Design review of a nanobody against a Kyrpidia glutaredoxin domain-containing protein

The target was a glutaredoxin domain-containing protein from Kyrpidia.

Target sequence: MSYSVAVKDERPRVTLYTSSFCGKCRFAREFLNRLGIPFEEVPVYTPGVVEELLSRTGMMAAPTLRVGQDYVTGYDPGRFTLALIKNGWIEDKEDD

Starting nanobody, numbered sequentially along the chain: QVQLQESGGGSVQAGGSLTLSCAASGYTFSSYMMGWFRQAPGKENEGVAAINLRIGEITYADSVKGRFTISRDNAKDTVYLRMNSLKPEDTAIYYCASFYDDEESNGLLFYWGQGTQVTVSS

All structures and outcomes here were computed, and none was measured.

1. According to the prediction, F99W+S105L made the binder much better at holding the target. In CDR3, W99 lay against target F21, as F99 had. S105 had only grazed the target, whereas L105 packed against its M59, A61, T73 and G74. Covering this largely nonpolar patch may have helped, though neither mutation was tested alone. Both were carried forward.

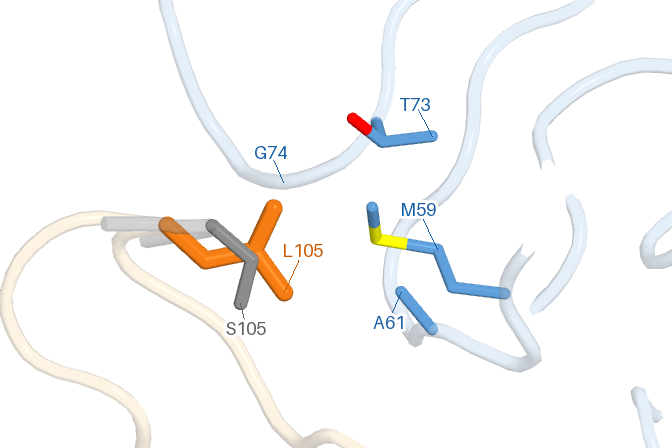
S105L beside target M59, A61, T73 and G74, with the old side chain gray, the new one orange and target residues blue. These views use one predicted model apiece and draw its polar contacts as dashes; the text follows the consensus of the predictions, so the two can differ.

2. W99I+G107I was predicted to be strongly unfavorable for binding relative to the best design so far, and was dropped. The smaller I99 lost steady contact with target F21, suggesting that an aromatic ring suited this spot. In CDR3, I107 reached target A61, T73 and G74, but binder L105 lost the latter two, so coverage mostly changed hands.

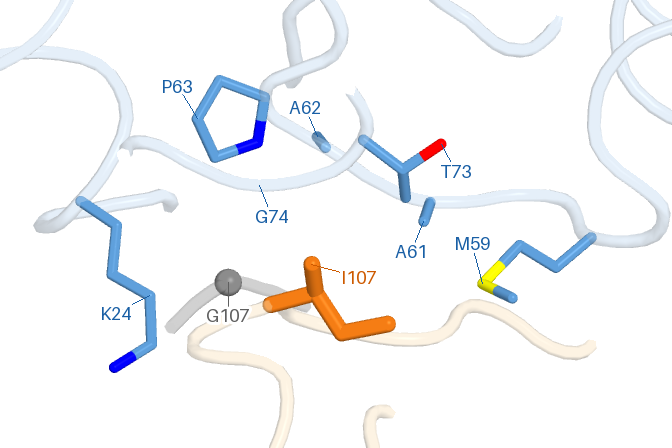
G107I with target A61, T73 and G74.

3. With L108R+F110N, the binder likely ranked far below the best design so far. In CDR3, L108 had packed against target C22 and formed a backbone hydrogen bond with A62; R108 did neither, touching M59 instead. N110 hydrogen-bonded to target Y45 and M60 but gave up the S19 and V44 contacts and the backbone pairing with M60. Polar residues apparently fitted this stretch poorly.

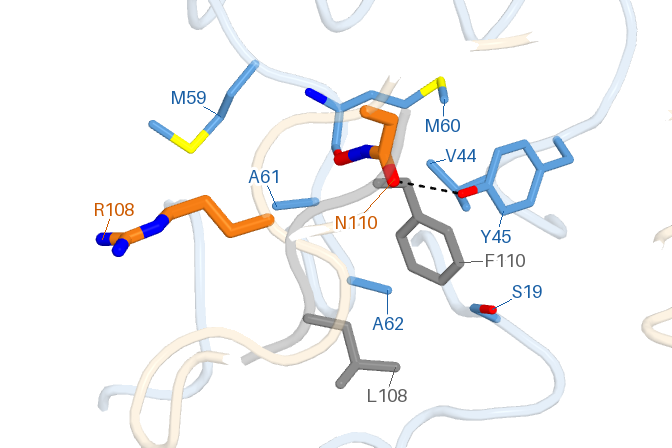
L108R+F110N with target S19, Y45, M59, M60 and A62.

4. N106M+L108W was predicted to leave the binder much worse at holding the target. In CDR3, N106 had used its side-chain amide to hydrogen-bond to target K24 and the backbone of Y75. Methionine lacks that group and kept only the backbone pairing with Y75. W108 preserved leucine's contacts and added target F21, so the lost polar bonds were a plausible cause.

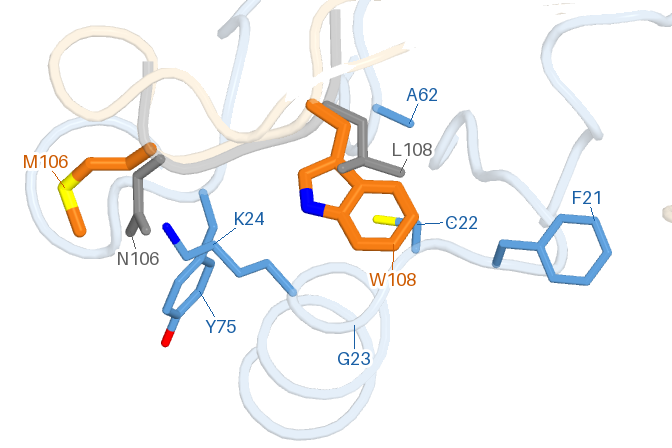
N106M+L108W with target F21, C22, K24, A62 and Y75.

5. N52D+G107R was favorable for binding in the model, and this variant became the best design so far. CDR2 position 52 made no steady target contact before or after. Where glycine had hardly reached the target, R107 packed along its M59, A61, T73 and G74 and hydrogen-bonded to T73, while binder L105 lost M59. Arginine's long stem and polar tip could explain the gain, although N52D may have contributed.

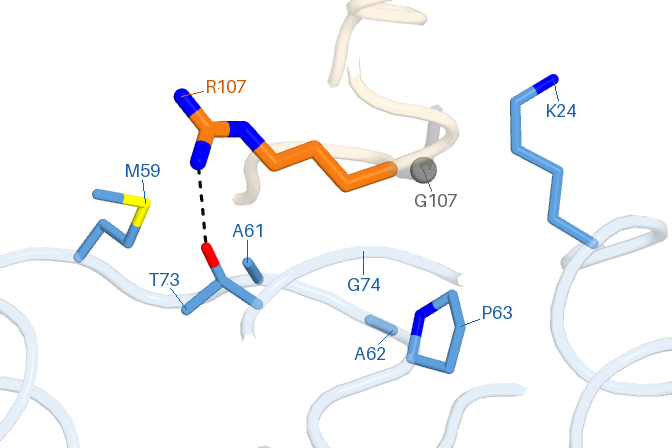
G107R with target M59, A61, T73 and G74.

6. With T59Y+N106Q, the binder was expected to rank below the best design so far. In CDR2, T59 had rested against target F21, which the bulkier Y59 only brushed. Q106 kept the backbone pairing with target Y75 but lost the side-chain hydrogen bond, perhaps because it was one carbon too long. A new salt bridge from binder E103 to target K24 did not make up the difference.

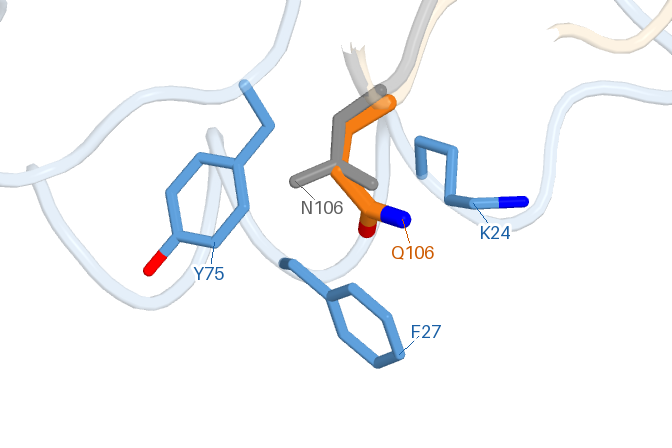
N106Q with target K24, F27 and Y75.

7. The prediction had R54Y+L109V making the binder better at holding the target, and both mutations were kept. CDR2 position 54 had no steady target contact as either residue. In CDR3, the shorter V109 stayed against target M59 but no longer reached A61. The contacts did not explain the improvement.

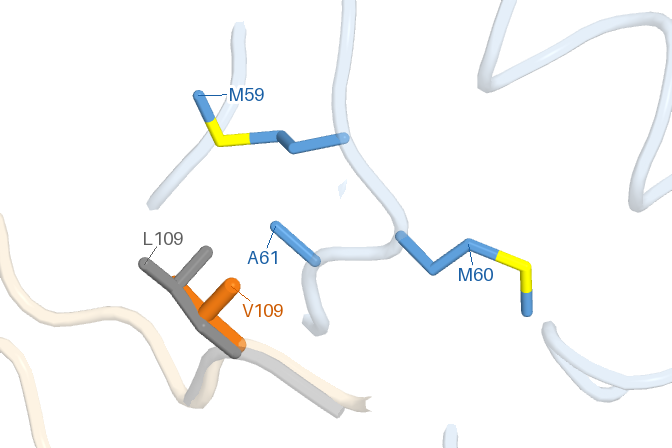
L109V with target M59, M60 and A61.

8. D101W+N106H was computed to be highly unfavorable for binding. CDR3 residue D101 had formed a salt bridge with target K24, which tryptophan cannot do, and histidine replaced the amide that bonded to target Y75. The model could not place this variant reliably, so its new contacts were unknown.

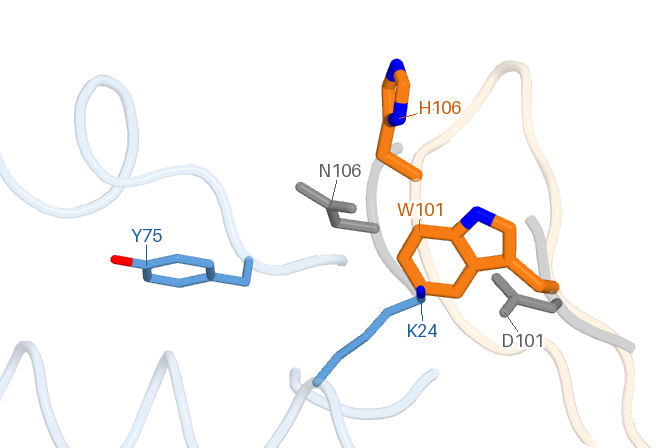
D101W+N106H laid onto the earlier design's pose, with target K24 and Y75.

9. With N106L+R107W, the binder likely fell well below the best design so far. L106 packed against target K24 and Y75 but had no polar group for the Y75 backbone. W107 still covered target M59, T73 and G74, but lost A61 and the T73 hydrogen bond. Nonpolar bulk seemed a poor substitute for the two bonds.

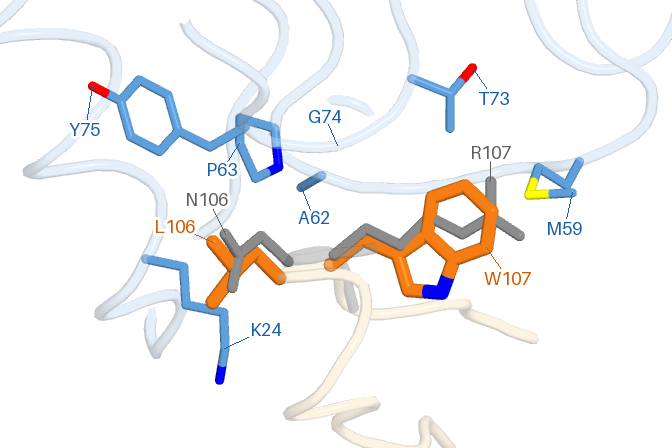
N106L+R107W with target K24, M59, T73, G74 and Y75.

10. According to the prediction, L105I+R107H made the binder much worse at holding the target. Position 105 by then only skimmed target T73, G74 and Y75, and isoleucine did the same. H107 packed against the same four target residues as arginine but lacked the T73 hydrogen bond. That bond or the positive charge may have mattered, though a cost from L105I could not be excluded.

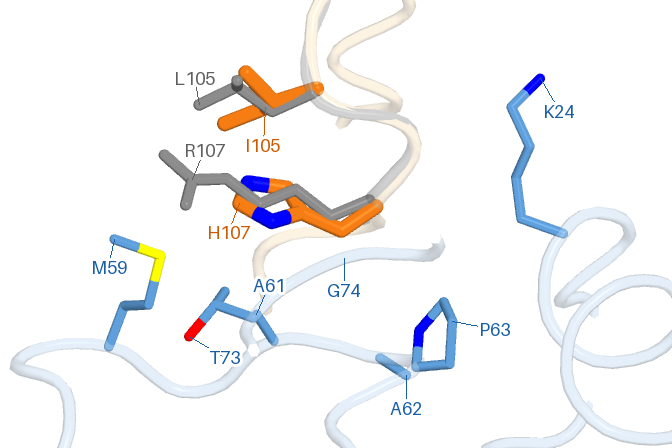
L105I+R107H with target M59, A61, T73 and G74.

11. A50L+N106E was strongly unfavorable for predicted binding, and yielded no dependable model of the complex. A50 in CDR2 had sat against target F21, where leucine may have been too large. Glutamate at 106 could not donate a side-chain hydrogen bond to the target's Y75 backbone as asparagine can.

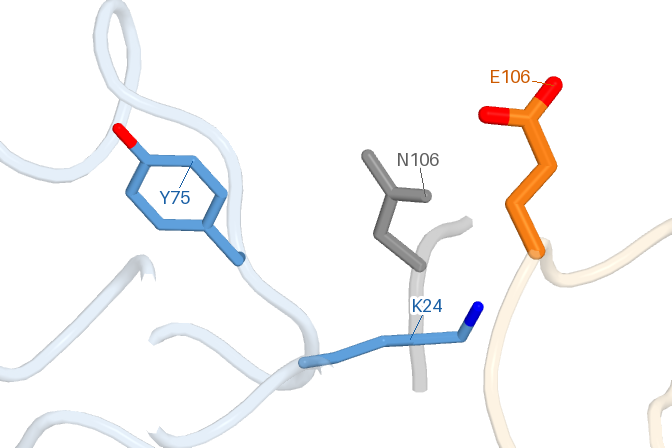
N106E laid onto the earlier design's pose, with target K24 and Y75.

12. With D101E+F110L, the binder was predicted to rank far below the best design so far. E101 kept the negative charge yet lost the salt bridge to target K24, suggesting that length mattered too. L110 retained the backbone pairing with target M60 but exchanged S19 for Y45 and A61.

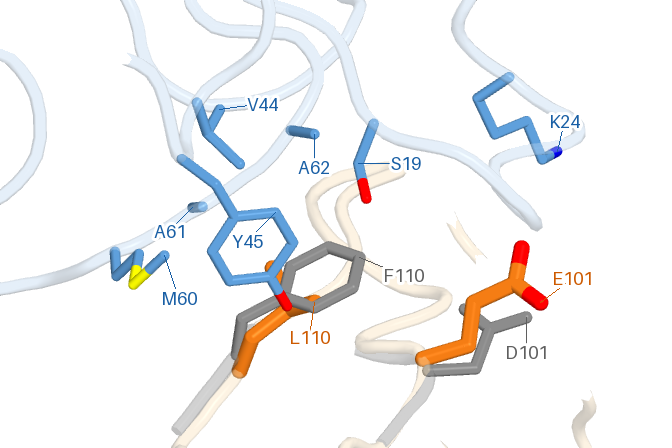
D101E+F110L with target S19, K24, Y45, M60 and A61.

13. In the model, D101Y+R107E made the binder much worse at holding the target. Tyrosine removed the charge partner of target K24, while glutamate reversed the charge of the side chain lying across target M59, A61, T73 and G74. The placement was too uncertain to read new contacts.

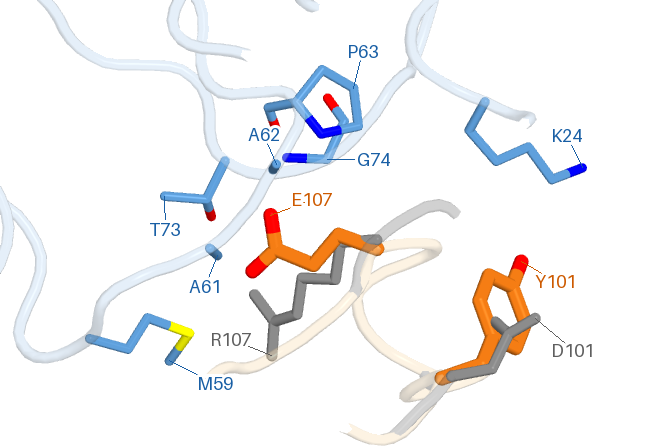
D101Y+R107E laid onto the earlier design's pose, with target K24, M59, A61, T73 and G74.

14. N106L+R107S was predicted to be very unfavorable for binding. L106 again lacked the side-chain bond to target Y75. Serine, though polar, appeared too short to replace arginine, making only glancing contact and no hydrogen bond to target T73. Binder L105 regained target M59 without rescuing the variant.

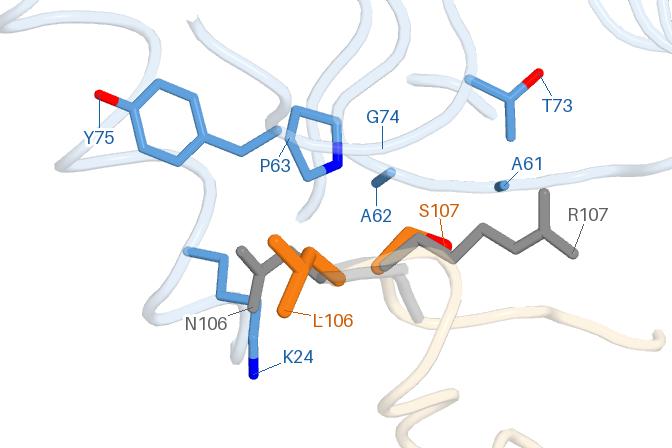
N106L+R107S with target K24, A61, T73, G74 and Y75.

15. With A50Y+V109Y, the binder likely ranked far beneath the best design so far. Y50 and Y109 still touched target F21 and M59, respectively. However, binder G47 lost its backbone hydrogen bond to target S20, binder T59 lost F21, and binder E44 lost P43. The added bulk may have pushed this face of the nanobody away.

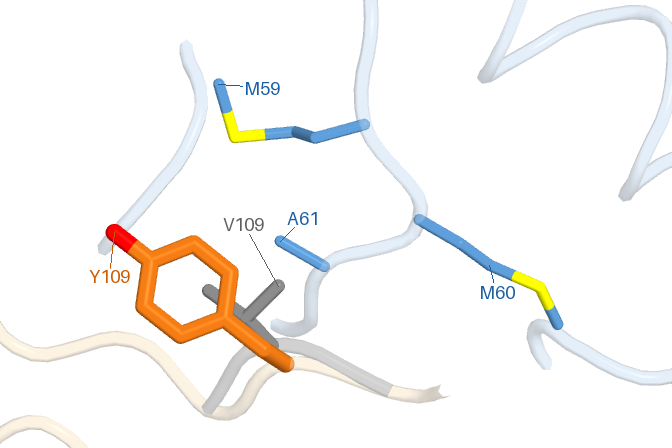
V109Y with target M59, M60 and A61.

16. W99D+F110M was expected to make the binder much worse at holding the target. The small, charged D99 scarcely met target F21, and M110 held on to target M60 but lost S19. The binder shifted, bringing its Y32 and M33 onto F21 in place of its F37 and breaking the G47 bond to target S20. The two aromatic rings may have helped set its orientation.

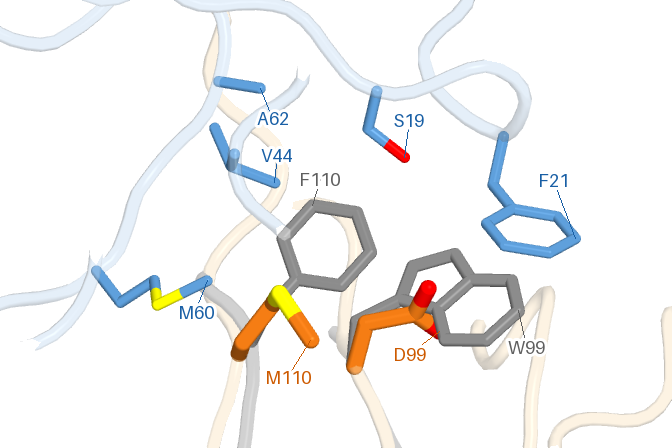
W99D+F110M with target S19, F21, V44 and M60.

17. R107K+L108I was unfavorable for binding in the prediction. K107 reproduced arginine's packing and its hydrogen bond to target T73, and I108 kept the contacts with target C22 and A62. The contacts offered no reason for the decline, though it was milder than for the other replacements of R107.

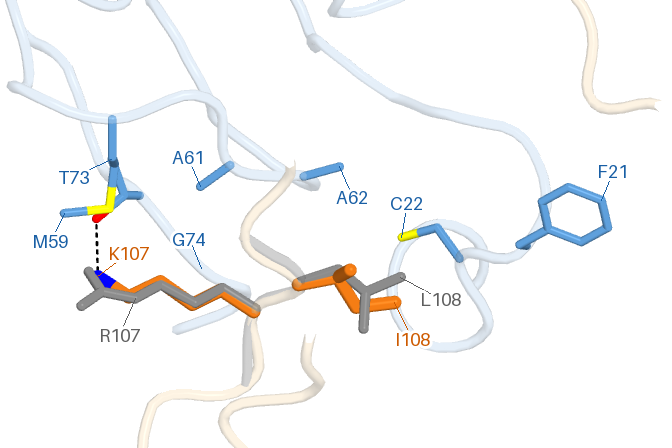
R107K+L108I with target C22, M59, A61, A62, T73 and G74.

18. With R107Y+F110I, the binder likely ranked far below the best design so far. Y107 covered the same target patch as arginine without hydrogen-bonding to T73. I110 kept its backbone pairing with target M60 but packed against Y45 and M60 instead of S19. Either loss could have contributed.

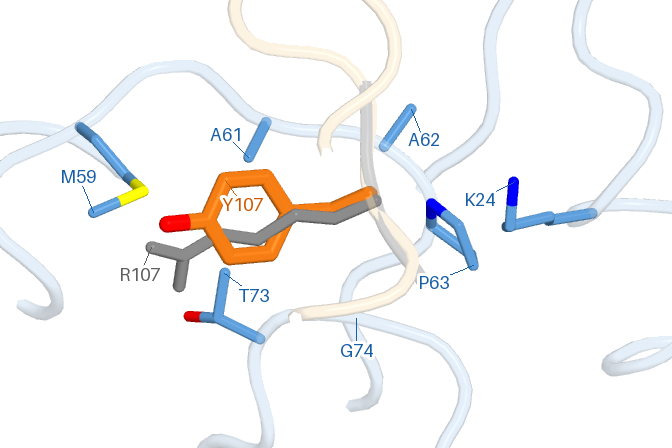
R107Y with target M59, A61, T73 and G74.

The best design overall was variant 7, which carried N52D+R54Y+F99W+S105L+G107R+L109V. It was predicted to bind far better than the starting nanobody, with a confidently modelled interface.

Final sequence: QVQLQESGGGSVQAGGSLTLSCAASGYTFSSYMMGWFRQAPGKENEGVAAIDLYIGEITYADSVKGRFTISRDNAKDTVYLRMNSLKPEDTAIYYCASWYDDEELNRLVFYWGQGTQVTVSS

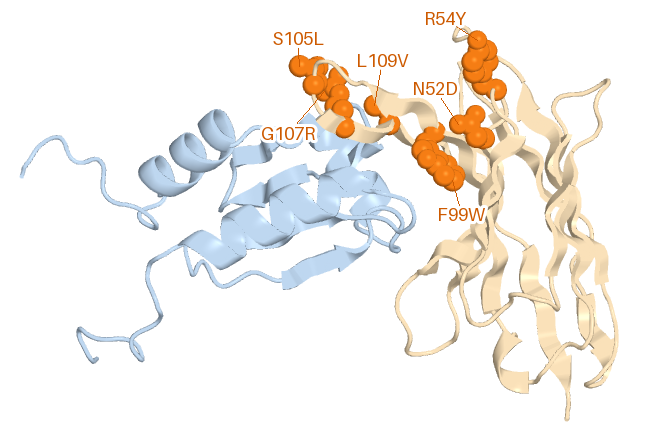
The final complex, with the target pale blue, the binder pale orange and side chains that differ from the start as orange spheres.

The predictions favored a CDR3 whose backbone paired with the target at three points: binder 106 with Y75, 108 with A62 and 110 with M60. Among side chains, they favored aspartate at 101 for the salt bridge to the target's helical K24, and asparagine at 106 for the extra bond to the Y75 backbone. At 107 they preferred arginine, long enough to cover target M59, A61, T73 and G74 and able to hydrogen-bond to T73. Leucine at 108 met target C22, valine at 109 met M59, and phenylalanine at 110 met S19. Leucine at 105 arrived with a large predicted gain but ended with little direct contact.

The target's F21 loop appeared to want an aromatic residue at binder 99, with compact A50 and T59 alongside. The nanobody framework also took part: F37 and G47 met target S20 and F21 between them, while N45, Y95 and W112 packed against target Y45.

The predictions argued against bulk at binder 50 and 59, nonaromatic residues at 99 and 110, and replacing D101, N106, R107 or L108, even conservatively. Because every variant carried two mutations, these preferences were inferred from pairs, and they were best supported at positions 101, 106, 107 and 110, where several different replacements pointed the same way.